Q: A lysine on a helix supplies the only positively charged side chain at this site on RpS20, a protein of the small eukaryotic ribosomal subunit. What are the starting sequences?

The RpS20 target: MSYAMKDGKGATEEAPTAHRIRITLTSRNVKSLEKVCADLIKGAKEKTLKVKGPVRMPTKMKIHKRLIDLVSPSEIVKQITSISIEPGVEVEVTIADA

The nanobody binder: QVQLQESGGGLVQAGGSLRLSCTASGRDDLILSTGWFRQAPGKEREFVATVLDLRPVTDYADSVKGRFTISRDNAKNTVYLQMNSLKPEDTAVYYCAASRAPNARSTEKFLYWGQGTQVTVSS

Structure prediction before any mutation:
């Protein structure tokens, strides 16, 4: 095993704890919202995560809303969401109930 | 669960400088940003600045742009607010806060708050 593993042989594969994570996106600008959703899904798929969504939620007061669900270690979600920032698109990350 | 502790507040003359520190303890792996708010007497708590945890991407209130600089030292788990060219209107209690949103500016988006540190700018 070469991934910088220098410990003795018989080393156990490290398995970060995966969480059910929900990304909630809102914006008054549908085009920007769809772009950020696409960027997040692309990033998640490049990390070989299973992705559900985006799910369109009812529009209230001209604010459009999308939900993206995935099962992932927190660190990977943190990386993905830190790159995909667009003015006018609010992003919030929560741990969904198991 | 995260605890935030501010330090570095005090009394300073107008035109002076002060550096605030916010040290985090505890753990929340989904915190994406850390920043500062302030509350002057008789006013609502207002956004000052944020910085992302993983990248040096910053956001500032218009009233402090060019005068304040937010930065992060991940080795010390500490966020700094360097305040230059201070004015009497900067007088407030400054609060450190942390969020699971990368671009939040409103208080309701911040999950964890410090106790605050007083900054007083005299004429």
């Amino acid at each position: 095993m070469s991934y910088a593993m220098k410990d003795g042989k018989g080393a156990t594969e490290e398995a970060p704890t995966a969480h059910r994570i929900r990304i909630t996106l809102t914006s008054r600008n549908v085009k920007s919202l769809e772009k950020v959703c696409a960027d997040l899904i692309k990033g998640a798929k490049e990390k070989t995560l299973k992705v559900k969504g985006p799910v369109r939620m009812p529009t209230k007061m001209k604010i459009h809303k999308r939900l993206i669900d995935l099962v992932s270690p927190s660190e990977i979600v943190k990386q993905i969401t830190s790159i995909s920032i667009e003015p006018g698109v609010e992003v919030e990350v929560t741990i969904a109930d198991a | 669960q995260v605890q935030l502790q501010e330090s570095g507040g005090g009394l300073v003359q107008a035109g002076g400088s002060l550096r605030l520190s916010c040290t985090a303890s505890g753990r929340d792996d989904l915190i994406l940003s850390t920043g500062w708010f302030r509350q002057a007497p008789g006013k609502e708590r207002e956004f000052v600045a944020t910085v992302l945890d993983l990248r040096p991407v910053t956001d500032y209130a218009d009233s402090v742009k060019g005068r304040f600089t937010i930065s992060r030292d991940n080795a010390k788990n500490t966020v700094y607010l360097q305040m230059n060219s201070l004015k009497p209107e900067d007088t407030a209690v400054y609060y450190c806060a942390a969020s699971r949103a990368p671009n939040a500016r409103s208080t309701e988006k911040f999950l964890y708050w410090g106790q605050g540190t007083q900054v007083t700018v005299s004429s």

A: That lysine is target K78, and its helix lies beside a loop and a strand. The binder's CDR1 meets the helix and strand, CDR2 the helix and loop, and CDR3 the loop and strand. Numbering is sequential along each chain, not by an antibody scheme. All structures and binding outcomes here are computed, not measured. Each variant is compared with the incumbent, the best design so far, and every change is to the binder.

Q: What does L52R do in CDR2?

A: The modelled interaction gets stronger, and this variant becomes the incumbent. Leucine rested against target S82 and I85, whereas arginine hydrogen-bonds to the backbone of target T81 and I83. Backbone carbonyls are often free where a helix ends, which probably suits a long hydrogen-bond donor.

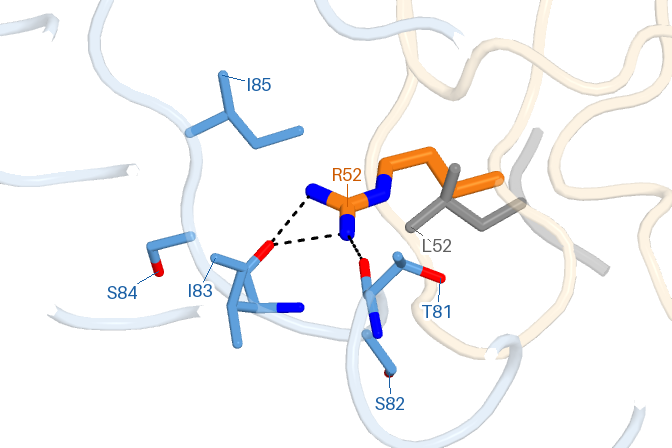
L52R beside target T81 through I85, with the old side chain gray, the new one orange and target residues blue. In every panel, a dashed line is a polar contact in that particular model; the text follows the consensus of the predictions, so the two can differ.

Q: How does I31L+L32F+P102L fare, spanning CDR1 and CDR3?

A: It is predicted to be harmful, so the incumbent stays. L31 keeps the backbone hydrogen bond to target K78, F32 extends to target V77 and V93, and L102 adds a backbone bond to target V91. However, the binder settles differently, with L30 leaving target V77 and L54 leaving target S82. The added bulk may disturb the fit, but no single change can be blamed.

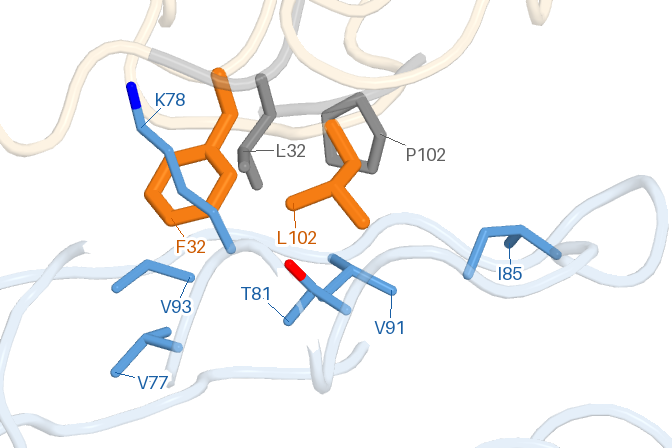
P102L and L32F with target V77, K78, T81, I85, V91 and V93.

Q: And L54W+P102I, in CDR2 and CDR3?

A: The modelled interaction gets much stronger, and both changes carry forward. Tryptophan covers target K78 and S82, as leucine did, with a broader surface. I102 stays against target I85 and forms a backbone hydrogen bond with target V91, plausibly because it has the amide hydrogen that proline lacks. Binder N103 also gains target E86 and P87, and A104 reaches target E90. Leucine at 102 made the same backbone bond in a losing variant, so that bond guarantees nothing, and the credit belongs to the pair.

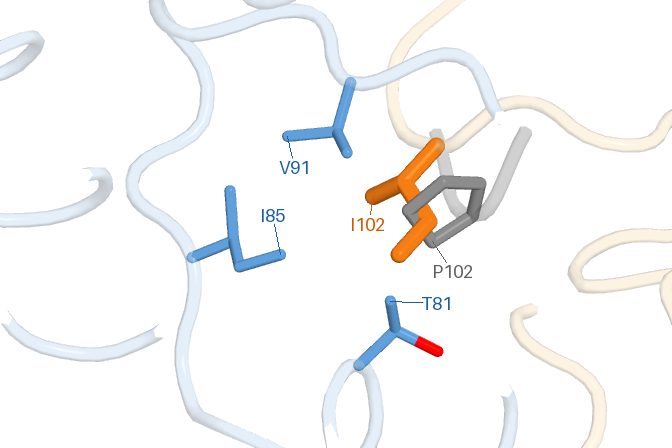
P102I with target T81, I85 and V91.

Q: What comes of D29P+P56G+S106D, a change in each CDR?

A: This set is predicted to be helpful and joins the incumbent. In CDR1, proline keeps the contact with target S74 and removes a negative charge near target E75, which may relieve repulsion. G56 has no lasting contact, but binder W54 moves off target K78, touching target I83 and hydrogen-bonding to the S82 backbone. D106 puts a like charge near target E90, so not every part need be beneficial.

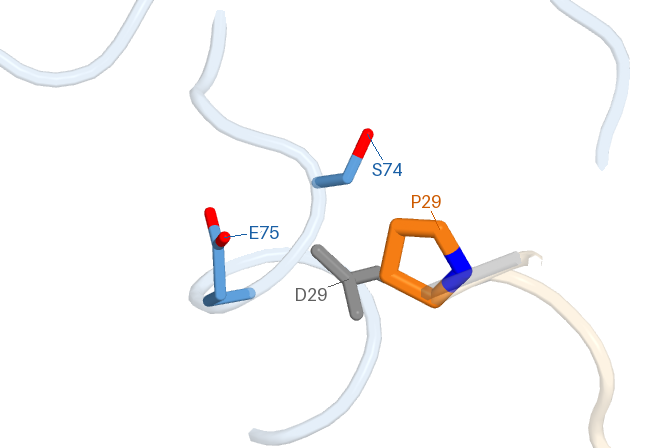
D29P with target S74 and E75.

Q: What about A101S in CDR3?

A: It is predicted to be harmless, with no real gain, so alanine stays. Either side chain lies against target E92, and the added hydroxyl finds no hydrogen-bond partner on the target.

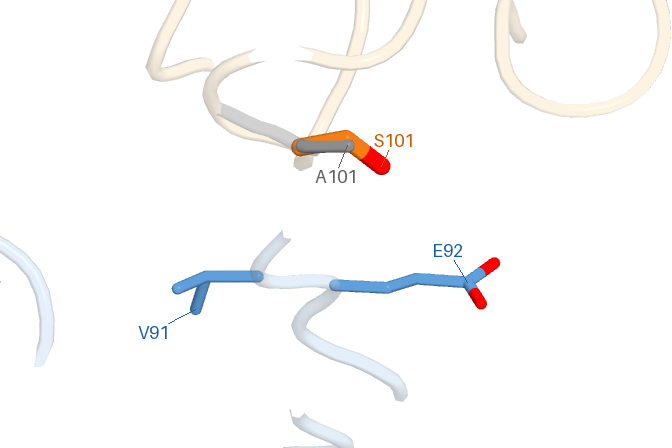
A101S with target V91 and E92.

Q: How does L30T+W54M compare?

A: The modelled interaction gets weaker, and neither change is kept. L30 spanned target S74, V77, V93 and I95, bridging helix and strand, while the shorter threonine misses the valines. Methionine touches target K78 and S82 but gives up tryptophan's hydrogen bond and its reach to target I83 and S84. Either loss could account for the result.

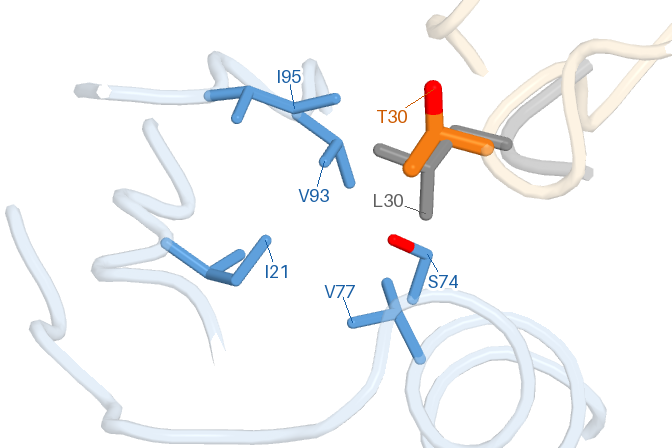
L30T with target I21, S74, V77, V93 and I95.

Q: What happens with I102Y?

A: The modelled interaction gets much weaker, so isoleucine stays. Tyrosine keeps the backbone bond with target V91, makes more side-chain contact and hydrogen-bonds to the target T81 backbone. But binder R52 loses its own bond to T81, picking up the target I85 backbone, while binder L32 leaves T81 and W54 loses its bond to target S82. The ring seems to win its contacts at its neighbours' expense.

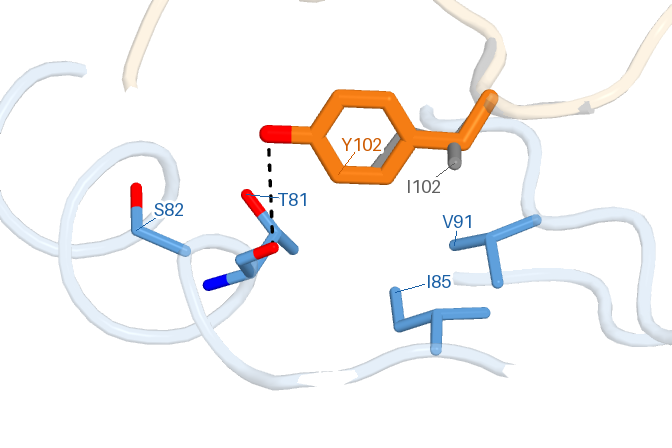
I102Y with target T81, S82, I85 and V91.

Q: And L30R+D53N+A104F?

A: This combination is predicted to be very harmful and is dropped. The binder has no reliable placement, so new contacts cannot be described. The changes put a charge where leucine met hydrophobic target residues, remove the acid paired with target K78, and enlarge a small residue next to target E90. Any of these might contribute.

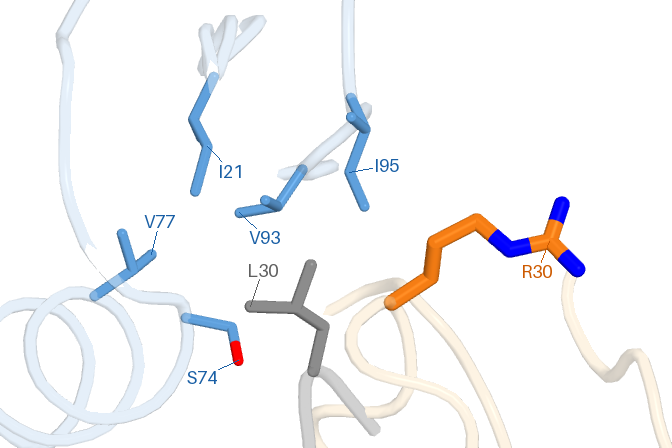
L30R with target I21, S74, V77, V93 and I95.

Q: What is the outcome of I31F+R100S, in CDR1 and CDR3?

A: A much weaker modelled interaction leaves the incumbent in place. F31 only grazes target K78, without isoleucine's backbone hydrogen bond. Serine keeps the backbone pairing with target V93 and adds a bond to that same backbone, yet binder L30 slips off target S74 and V77. A loosened hold on the helix is a plausible cause, though the changes cannot be separated.

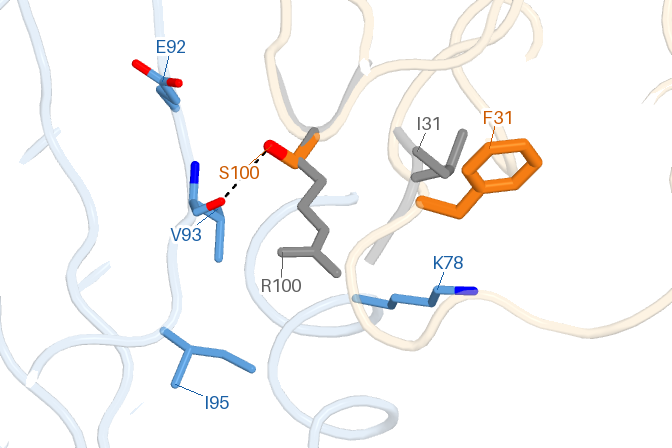
R100S and I31F with target K78, E92, V93 and I95.

Q: What about I31V+L32I, both in CDR1?

A: Although chemically modest, the pair is predicted to be very harmful and is discarded. V31 retains the backbone bond to target K78, but I32 touches K78 where leucine touched target T81. In CDR2, D53 loses its close fit against K78, and W54 loses its bond to target S82 and its contact with I83. Side-chain shape in CDR1 may therefore help position the neighbouring loop.

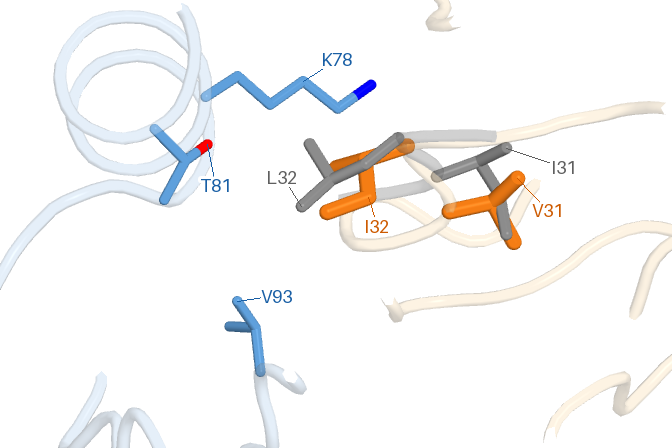
L32I and I31V with target K78, T81 and V93.

Q: How does L30N+R52L+R100D turn out?

A: The modelled interaction gets much weaker, with no dependable binding geometry, and the incumbent stands. Asparagine is a polar replacement for a hydrophobic contact, and leucine cannot make R52's hydrogen bonds to target T81 and I83. Aspartate also reverses a charge near the target's acidic strand. These are chemical reasons only, since there are no trustworthy contacts to compare.

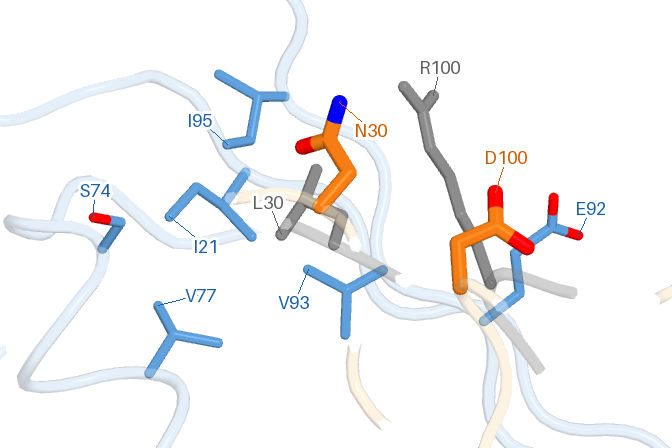
L30N and R100D with target I21, S74, V77, E92, V93 and I95.

Q: And D53N+I102Y+A104V?

A: It is predicted to be very harmful, so nothing carries forward. N53 lacks aspartate's salt bridge to target K78, Y102 again bonds to target T81, and V104 sits against target E90 as alanine did. Binder I31 loses its bond to K78, and R52 trades target T81 and I83 for I85. I102Y alone already brings a large predicted loss, so this says little about valine.

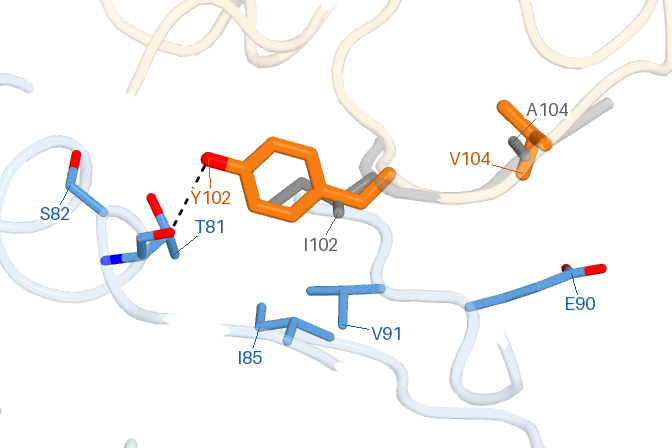
I102Y and A104V with target T81, S82, I85, E90 and V91.

Q: What does L30G do?

A: With glycine the modelled interaction gets much weaker, and leucine is retained. Of the patch formed by target S74, V77, V93 and I95, only a faint touch on I95 survives at this position. Binder P29 leaves S74, I31 loses its bond to target K78, and L32 leaves target T81. This suggests that leucine both covers the patch and holds CDR1 in position.

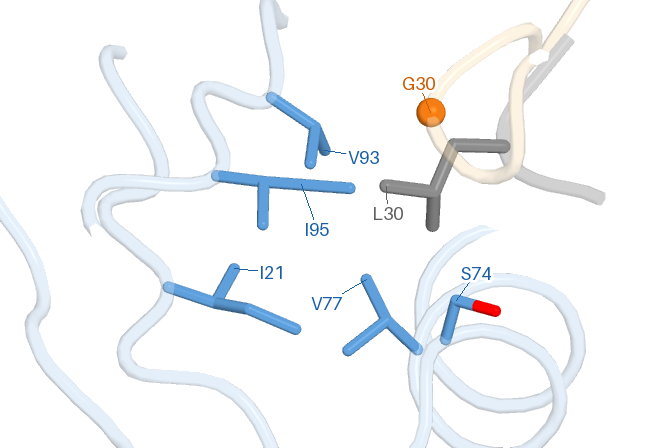
L30G with target I21, S74, V77, V93 and I95.

Q: How does D53L+R100K fare?

A: The pair is predicted to be harmful and is set aside. Leucine cannot form the salt bridge to target K78 and finds no lasting contact, while lysine preserves the backbone pairing with target V93. The binder repositions, losing the bonds from I31 to K78 and from W54 to target S82. The missing acid is the likelier cause, though this variant does not isolate it.

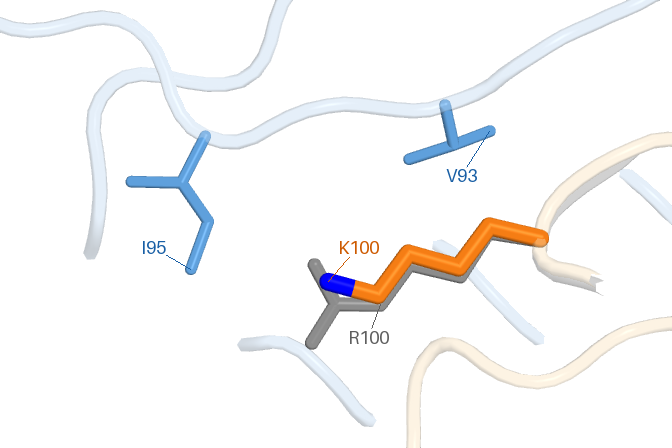
R100K with target V93 and I95.

Q: What about D53N by itself?

A: The modelled interaction gets weaker, so aspartate stays. Asparagine is similar in size but neutral, and it no longer holds target K78. Binder I31 also loses its bond to K78, and R52 again exchanges target T81 and I83 for I85. The charge pair appears to steady the hydrogen bonds around it.

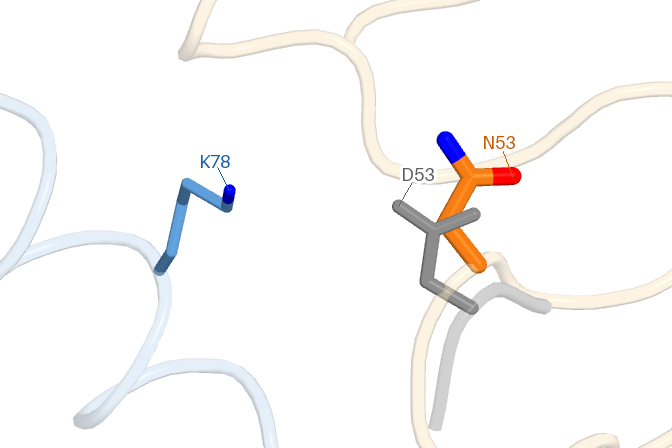
D53N with target K78.

Q: And R100L?

A: That change is predicted to be harmful, and arginine remains. Leucine keeps the backbone pairing with target V93 and adds side-chain contact there, so the contacts do not explain the loss. Arginine's charge might suit the nearby target glutamates, but that is conjecture.

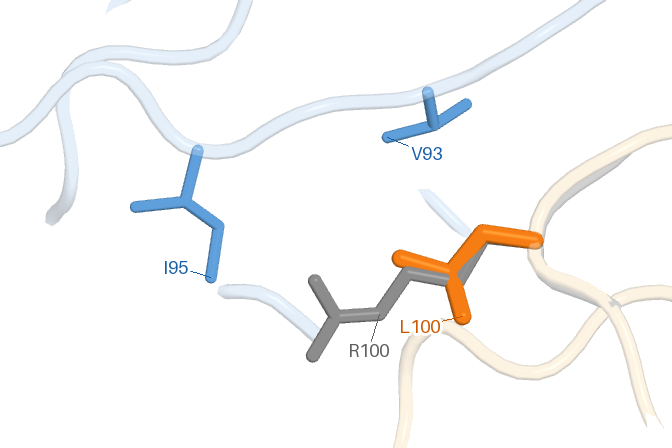
R100L with target V93 and I95.

Q: What follows from I31E?

A: A large weakening of the modelled interaction rules it out. Glutamate might seem a natural partner for target K78, but it hardly meets the lysine, and the backbone bond disappears. Binder P29, L30 and L32 lose target S74, V77 and T81 respectively. Isoleucine probably helps shape CDR1 so that its backbone faces the helix.

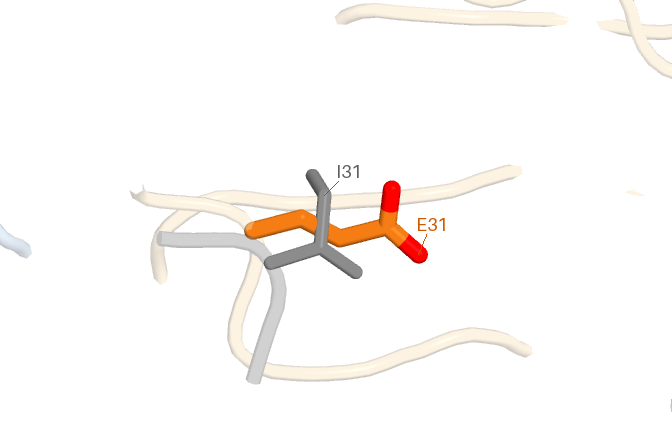
I31E, with no target residue near enough to be drawn.

Q: Which design is best overall?

A: It is the incumbent carrying D29P+L52R+W54's parent change L54W+P56G+P102I+S106D, that is, the changes from the three accepted variants. Its modelled interaction is much stronger than the starting design's, and its interface is predicted with confidence.

Its sequence: QVQLQESGGGLVQAGGSLRLSCTASGRDPLILSTGWFRQAPGKEREFVATVRDWRGVTDYADSVKGRFTISRDNAKNTVYLQMNSLKPEDTAVYYCAASRAINARDTEKFLYWGQGTQVTVSS

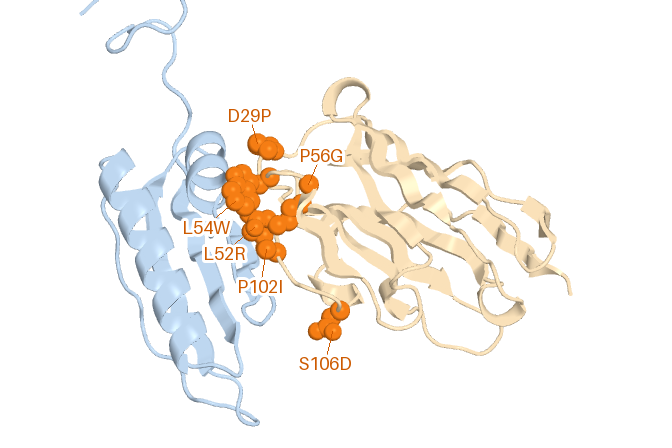
The whole final complex, with the target pale blue, the binder pale orange and side chains that differ from the start as orange spheres.

Q: What does this target want from a binder?

A: The predictions favor leucine at binder position 30, covering target V77, V93 and I95, with I31 and L32 alongside it against the helix. They favor an acid at 53 for target K78 and arginine at 52 for the backbone of target T81 and I83. Tryptophan at 54 along the target loop and isoleucine at 102 against target I85 are favored as a pair. CDR3 pairs its backbone with target V93 and V91 through positions 100 and 102, with arginine preferred at 100, while N103 bonds to the backbone of target E86 and V89. Position 101 accepts alanine or serine.

The predictions argue against shrinking position 30, neutralizing 53, or placing glutamate at 31, leucine at 100 or tyrosine at 102. Polar residues at 30 and even mild reshaping of 31 and 32 also fare poorly, though only combinations show this. Above all, they discourage gaining a contact that costs neighbouring residues their hold on the target.